# Shaping a minibinder against an HxlR-type protein

The starting design was a three-helix minibinder of 65 residues, set against an HTH hxlR-type domain-containing protein from Pseudonocardiaceae. Every structure and outcome described here was computed, and none was measured.

Target: MAVDGELLRQFYDLKQLFNDKWAPAILATLADGEVRRVDILSTIKSFSYGAEWSDKQTSLQDSMLARTLKRMTEEGLLVRTESDPPTFPAEVYYSLTPPMEEFLVAVGPVREWARRHKDLIARAQAHRRRSGHDRENSRSTDDAEE

Starting binder: SEEERILSAIFIGTMVLSDLPGSEDEKADAFERALDDFGITDPDRRRELVDFFRRFLRYERAQRQ

Predicted starting complex, target first:
Amino acid sequence: MAVDGELLRQFYDLKQLFNDKWAPAILATLADGEVRRVDILSTIKSFSYGAEWSDKQTSLQDSMLARTLKRMTEEGLLVRTESDPPTFPAEVYYSLTPPMEEFLVAVGPVREWARRHKDLIARAQAHRRRSGHDRENSRSTDDAEE
Amino acid sequence: SEEERILSAIFIGTMVLSDLPGSEDEKADAFERALDDFGITDPDRRRELVDFFRRFLRYERAQRQ
Repeated sequence: MAVDGELLRQFYDLKQLFNDKWAPAILATLADGEVRRVDILSTIKSFSYGAEWSDKQTSLQDSMLARTLKRMTEEGLLVRTESDPPTFPAEVYYSLTPPMEEFLVAVGPVREWARRHKDLIARAQAHRRRSGHDRENSRSTDDAEE
Repeated sequence: SEEERILSAIFIGTMVLSDLPGSEDEKADAFERALDDFGITDPDRRRELVDFFRRFLRYERAQRQ
């Protein structure tokens, strides 16, 4: 495959996408096919663990999910469709675009690599957080009580 | 396939290794080890991919402004 400047830009844009809280979960949800919009949040919660995905603040979480779905659709990663024939109210469905489906299959080996290199991934994540402290109050609180 | 292994190496490089601390050379060394992990052994292909990874690091740095 060609390894050129277009590929470089595509991976940069993809990296920005994966900094979004919802985008990886949306991709995982849609990996097996089309899903109704109303089912996406509950589906994400069904395979998630941790307080971040709890049932608390469901209306806020649904609003944040909607923004990410809209952006991913505008970027050409998802397809939004309405029921056929139209119903009232219309049901809305989401699916991956064919290029996105192909990409997820193509990077399948990443999962095994990630399992073997958890420490390396953790170091990269920790350093990314330090690099981003100007944008927020993410500074370490293991302050100098020492 | 070879294409899948190459895409996976690029994915790991751009999404993980680029965020490691250290110099461009140190990150490139880590990327070379990932190429080994994915079984990418052809010298010309490895050089092409390392060059790509170094260009990605420079592009990313330029975009932070």

The binder's first helix lay along a hydrophobic surface that included target Phe11, Phe18, Val110 and Trp113, and ended near target Lys15 and Arg128. Its second helix touched target Pro109 and Trp113, while its third covered the target's N-terminal stretch from Val3 to Lys15. Each variant was made from the best design so far, called the parent.

## Around target Lys15

The first variant combined Glu4Arg and Asp19Asn. Binder Glu4 had rested on target Ala106, and binder Asp19 had formed salt bridges with target Lys15 and Arg128. With these mutations introduced, predicted affinity fell. Arg4 kept the old contact, but Asn19 replaced both bridges with a hydrogen bond to target Lys15. Losing the negative charge between two basic side chains was the likely cost.

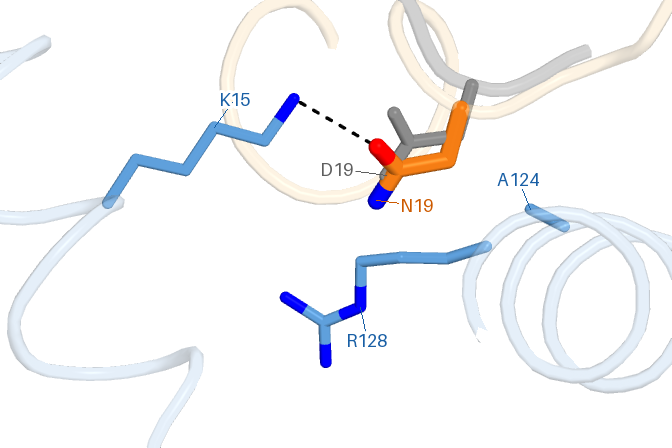
Asp19Asn is shown with target Lys15, Ala124 and Arg128, the old side chain in gray, the new one in orange and the target residues in blue. Only one of the repeated predictions is pictured each time, with dashes for its possible hydrogen bonds; the description keeps to bonds found in a majority of the models.

Next came Ser18Asp and Gln63Tyr, replacing a serine hydrogen-bonded to target Lys15 and a glutamine lying against target Tyr12. Modelled affinity worsened. Binder Asp18 formed a salt bridge with that lysine, and binder Tyr63 made a backbone hydrogen bond with target Tyr12. These plausible contacts did not explain the decline.

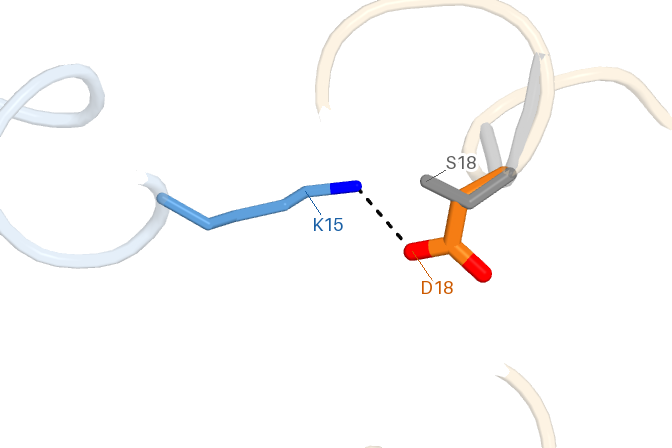
Ser18Asp is shown beside target Lys15.

## The hydrophobic face

Arg45Val and Phe52Ile altered the third helix, where Arg45 had grazed target Met1 and Phe52 had nestled against target Val3, Leu7 and Leu8. Following these mutations, the complex showed greatly impaired predicted binding. The binder could not be placed reliably. Removing the aromatic ring seemed the likelier cause, since the arginine had contributed little contact.

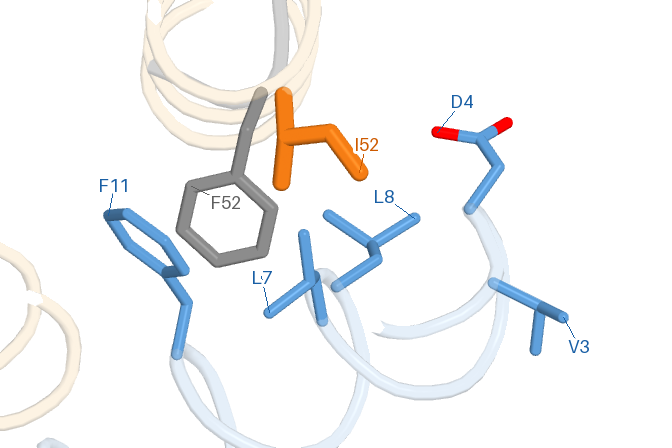
Phe52Ile is shown among target Val3, Asp4, Leu7, Leu8 and Phe11.

Ile10Glu and Phe38Lys replaced an isoleucine touching target Phe11 and a ring touching target Pro109 and Trp113. With both introduced, expected affinity fell sharply, and no dependable binding arrangement emerged. Charges are costly to strip of water against nonpolar surfaces, so either mutation could have been responsible.

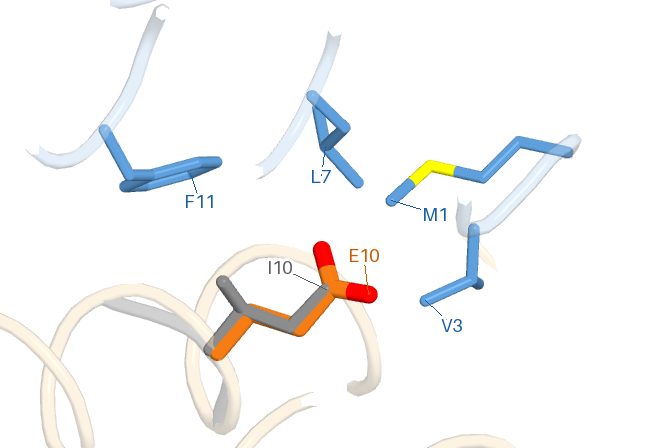
Ile10Glu is laid onto the parent's pose near target Met1, Val3, Leu7 and Phe11.

Ile12Val trimmed one carbon from a first-helix side chain seated against target Val110 and Trp113. Predicted affinity improved, and this variant became the parent. Val12 kept both partners, although binder Phe11 lost touch with target Leu14. The smaller residue may have let the helix settle more comfortably.

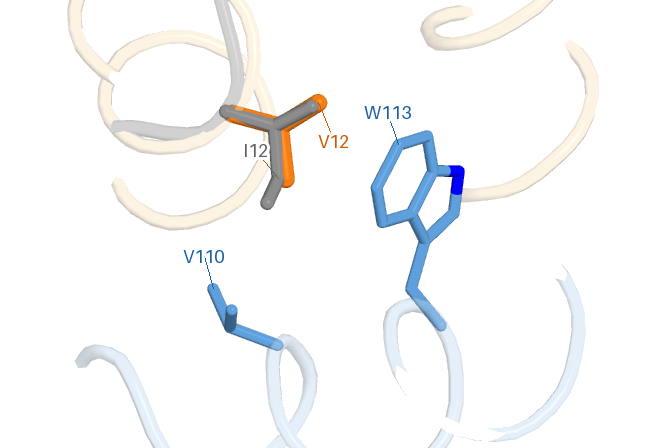
Ile12Val is shown against target Val110 and Trp113.

Leu17Phe enlarged a residue late in the first helix that touched target Leu120. Following this mutation, the modelled complex showed impaired binding. Phe17 kept that contact, and both it and binder Val16 reached target Trp113. The extra contact brought no benefit, perhaps because the ring crowded its surroundings.

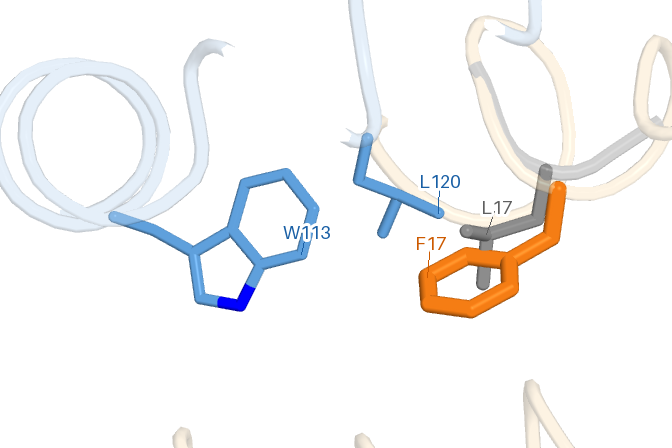
Leu17Phe is shown with target Trp113 and Leu120.

Leu7Asp was paired with Val12Leu. Binder Leu7 had touched target Met1 and Phe11, while binder Val12 sat on target Val110 and Trp113. With the pair introduced, computed affinity dropped steeply, and the binder's position became uncertain. A charge on the hydrophobic face, renewed bulk at position 12, or both could account for this.

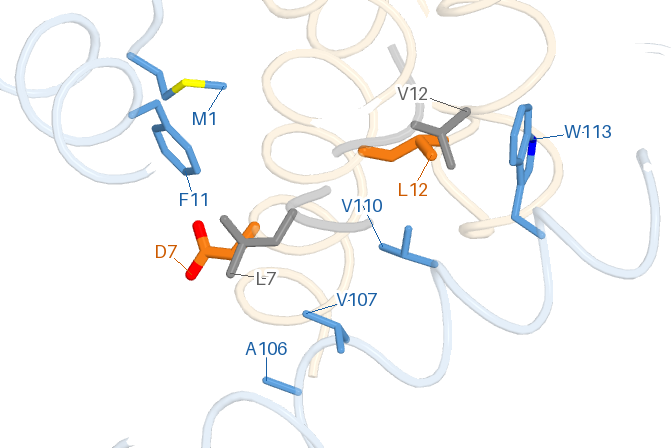
Val12Leu and Leu7Asp are shown with target Met1, Phe11, Ala106, Val107, Val110 and Trp113.

Phe52Leu and Tyr59Glu removed two third-helix rings, the first lying on target Val3, Leu7 and Leu8, the second on target Leu8 and Tyr12. Predicted affinity worsened greatly. Leu52 no longer reached target Leu7, Glu59 found no lasting partner, and binder Phe56 lost target Phe11 and Lys15. The rings probably supported this helix's packing as a group.

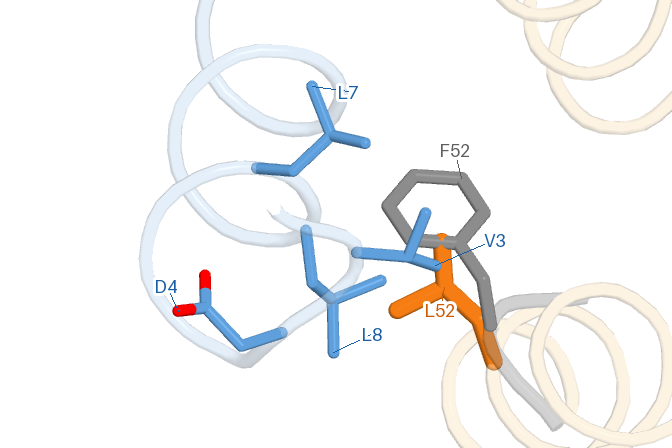
Phe52Leu is shown with target Val3, Asp4, Leu7 and Leu8.

Ile10Trp and Val12Phe put aromatic rings where the binder met target Phe11 and the target Val110–Trp113 patch, respectively. Following these mutations, modelled binding was severely impaired. No trustworthy placement was found, possibly because one or both rings were too large for the first helix to seat.

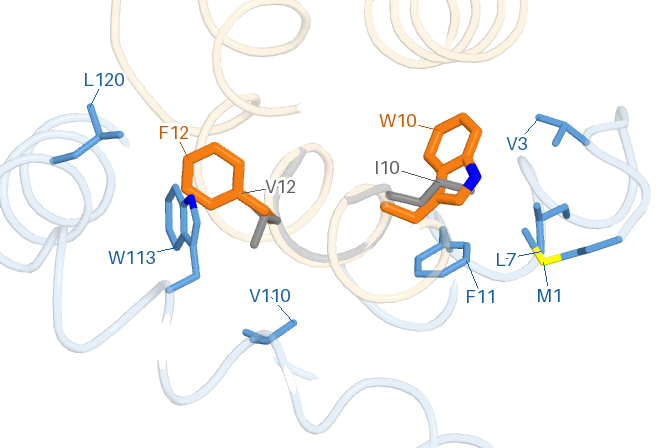
Val12Phe and Ile10Trp are laid onto the parent's pose near target residues including Leu7, Phe11, Val110 and Trp113.

## Along the binder's third helix

Arg64Gln removed a positive charge that lay close to another, on target Arg135. With it introduced, predicted affinity held about steady, and the parent was retained. Gln64 made no persistent contact, suggesting that any repulsion at this tip of the binder had mattered little.

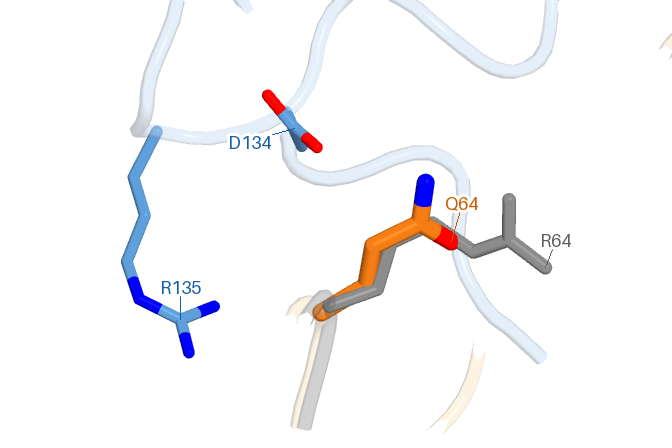
Arg64Gln is shown near target Asp134 and Arg135.

Phe56Val replaced a ring that spanned target Phe11, Tyr12 and Lys15. Computed affinity worsened. Val56 touched only target Leu8, apparently being too short to cover the same surface. As a lone mutation, it gave direct support for the value of this ring.

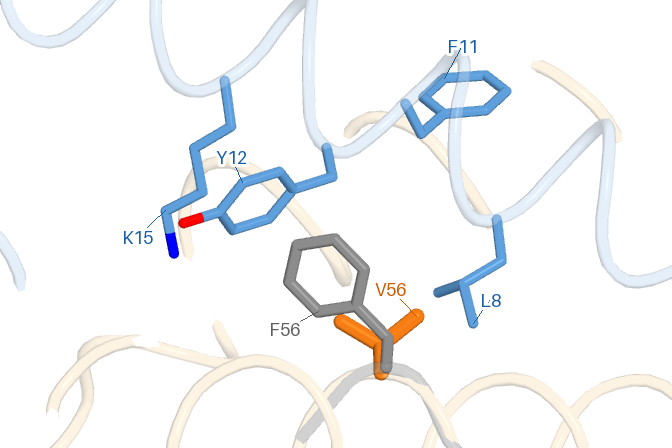
Phe56Val is shown with target Leu8, Phe11, Tyr12 and Lys15.

## The seat of the first helix

Ser8Asn and Glu48Pro changed a first-helix serine resting on target Pro109 and a third-helix glutamate resting on target Val3. Following these mutations, the complex showed improved predicted binding, and both were carried forward. Asn8 hydrogen-bonded to the backbone of target Ala106 and Val110 and lay against target Val107, Pro109 and Val110, whereas Pro48 only brushed target Val3. The hydrogen bonds offered the likelier explanation, though neither mutation was tested alone.

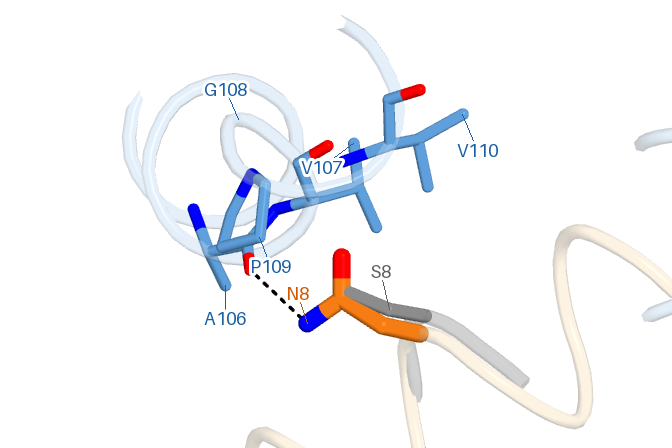
Ser8Asn is shown beside the target stretch from Ala106 to Val110.

Phe11Asp changed the binder ring surrounded by target Phe18, Phe103, Val107 and Val110. With it introduced, expected affinity fell drastically, leaving no reliable model of the complex. Aspartate would presumably both underfill this hydrophobic pocket and bury an unpaired charge in it.

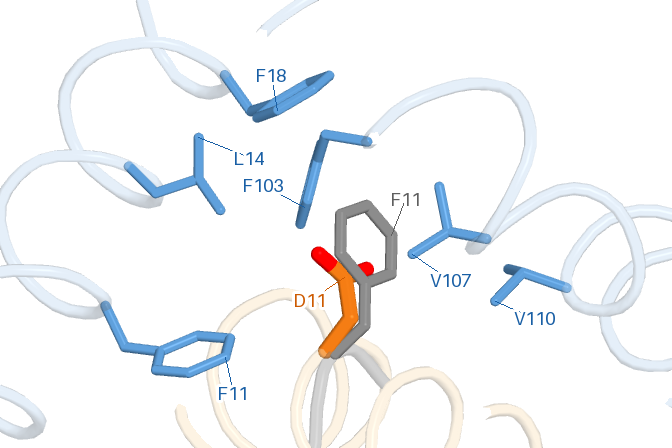
Binder Phe11Asp is laid onto the parent's pose among target Phe11, Leu14, Phe18, Phe103, Val107 and Val110.

Ile10Gln came with Met15Val. Binder Ile10 had touched target Phe11, and binder Met15 had touched target Leu14 and Lys15. Predicted affinity improved, making this the parent. Both new residues kept those partners. Elsewhere, binder Phe38, Phe52 and Arg55 gained contact with target Pro109, Phe11 and Asp4, respectively, while some other packing was lost. A subtle reseating may have helped, but neither mutation could be credited separately.

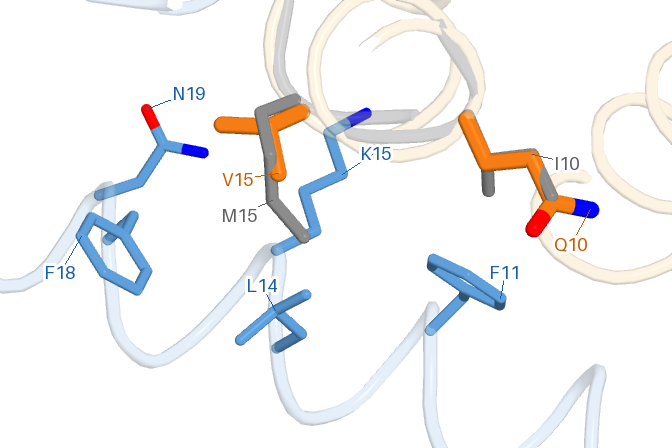
Met15Val and Ile10Gln are shown with target Phe11, Leu14, Lys15, Phe18 and Asn19.

## The flanks near target Trp113 and Tyr12

Asp37Glu and Gln63Lys changed a second-helix aspartate hydrogen-bonded to target Trp113 and His117, and the glutamine on target Tyr12. Following these mutations, modelled binding was essentially unchanged, so the parent stayed. Glu37 left target Trp113, kept His117 and formed a salt bridge with target Arg116, while binder Lys63 remained on the tyrosine. Gains and losses may have cancelled.

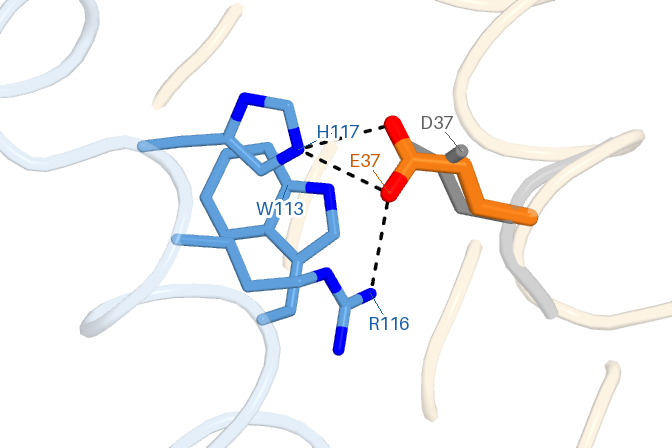
Asp37Glu is shown with target Trp113, Arg116 and His117.

Ser18Tyr and Phe52Ile replaced the serine bonded to target Lys15 and the ring now lying on target Leu7, Leu8 and Phe11. With both introduced, predicted affinity fell sharply. Ile52 kept the same neighbours, but Tyr18 leaned on the lysine without a hydrogen bond, and binder Asn8 lost its bond to target Val110. The tyrosine may have shifted the first helix, and isoleucine may have filled the ring's space less well.

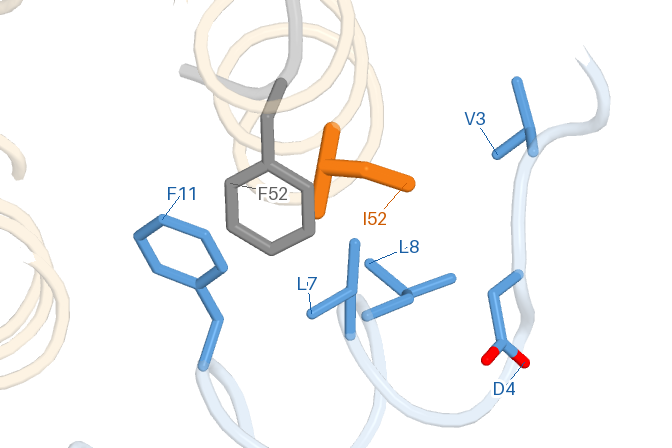
Phe52Ile is shown against target Val3, Asp4, Leu7, Leu8 and Phe11.

Tyr59Trp and Gln63Phe enlarged two binder residues on target Tyr12, the first of which also touched target Leu8 and Arg9. Computed affinity worsened greatly. Both new rings met only target Tyr12, binder Arg55 and Phe56 lost target Asp4 and Lys15, respectively, and binder Asn8 again lost its bond to target Val110. The added bulk may have tilted the binder.

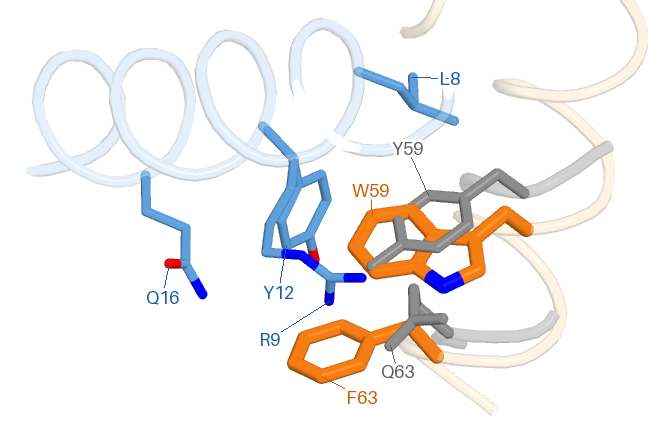
Tyr59Trp and Gln63Phe are shown with target Leu8, Arg9, Tyr12 and Gln16.

## The whole interface

The best design carried Ser8Asn, Ile10Gln, Ile12Val, Met15Val and Glu48Pro. It was predicted to bind far better than the starting design, with a confidently modelled interface.

Final binder: SEEERILNAQFVGTVVLSDLPGSEDEKADAFERALDDFGITDPDRRRPLVDFFRRFLRYERAQRQ

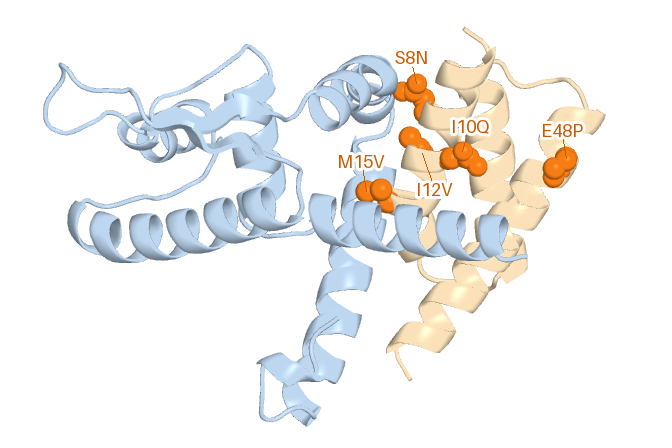
The final complex is shown with the target in pale blue, the binder in pale orange and the side chains that differ from the start as orange spheres.

On the binder's first helix, the predictions favored Phe11 in the target's hydrophobic pocket, a compact Val12 against target Val110 and Trp113, and leucine over phenylalanine at position 17. Paired mutations also supported Asn8 bonding to the target backbone, neutral Gln10 with Val15, a small hydrogen-bonding Ser18, and acidic Asp19 between target Lys15 and Arg128. On the third helix, they favored aromatic Phe52, Phe56 and Tyr59 along the target's N-terminal helix, with the cleanest evidence for Phe56.

The predictions disfavored variants that put charges at binder positions 7, 10, 11, 38 or 59, or larger rings at 10, 12, 17, 18, 59 or 63, although among these only the mutations at 11 and 17 were isolated. New salt bridges at the edges brought no evident gain. Overall, the modelled target preferred closely fitted hydrophobic side chains bordered by a few well-placed polar ones.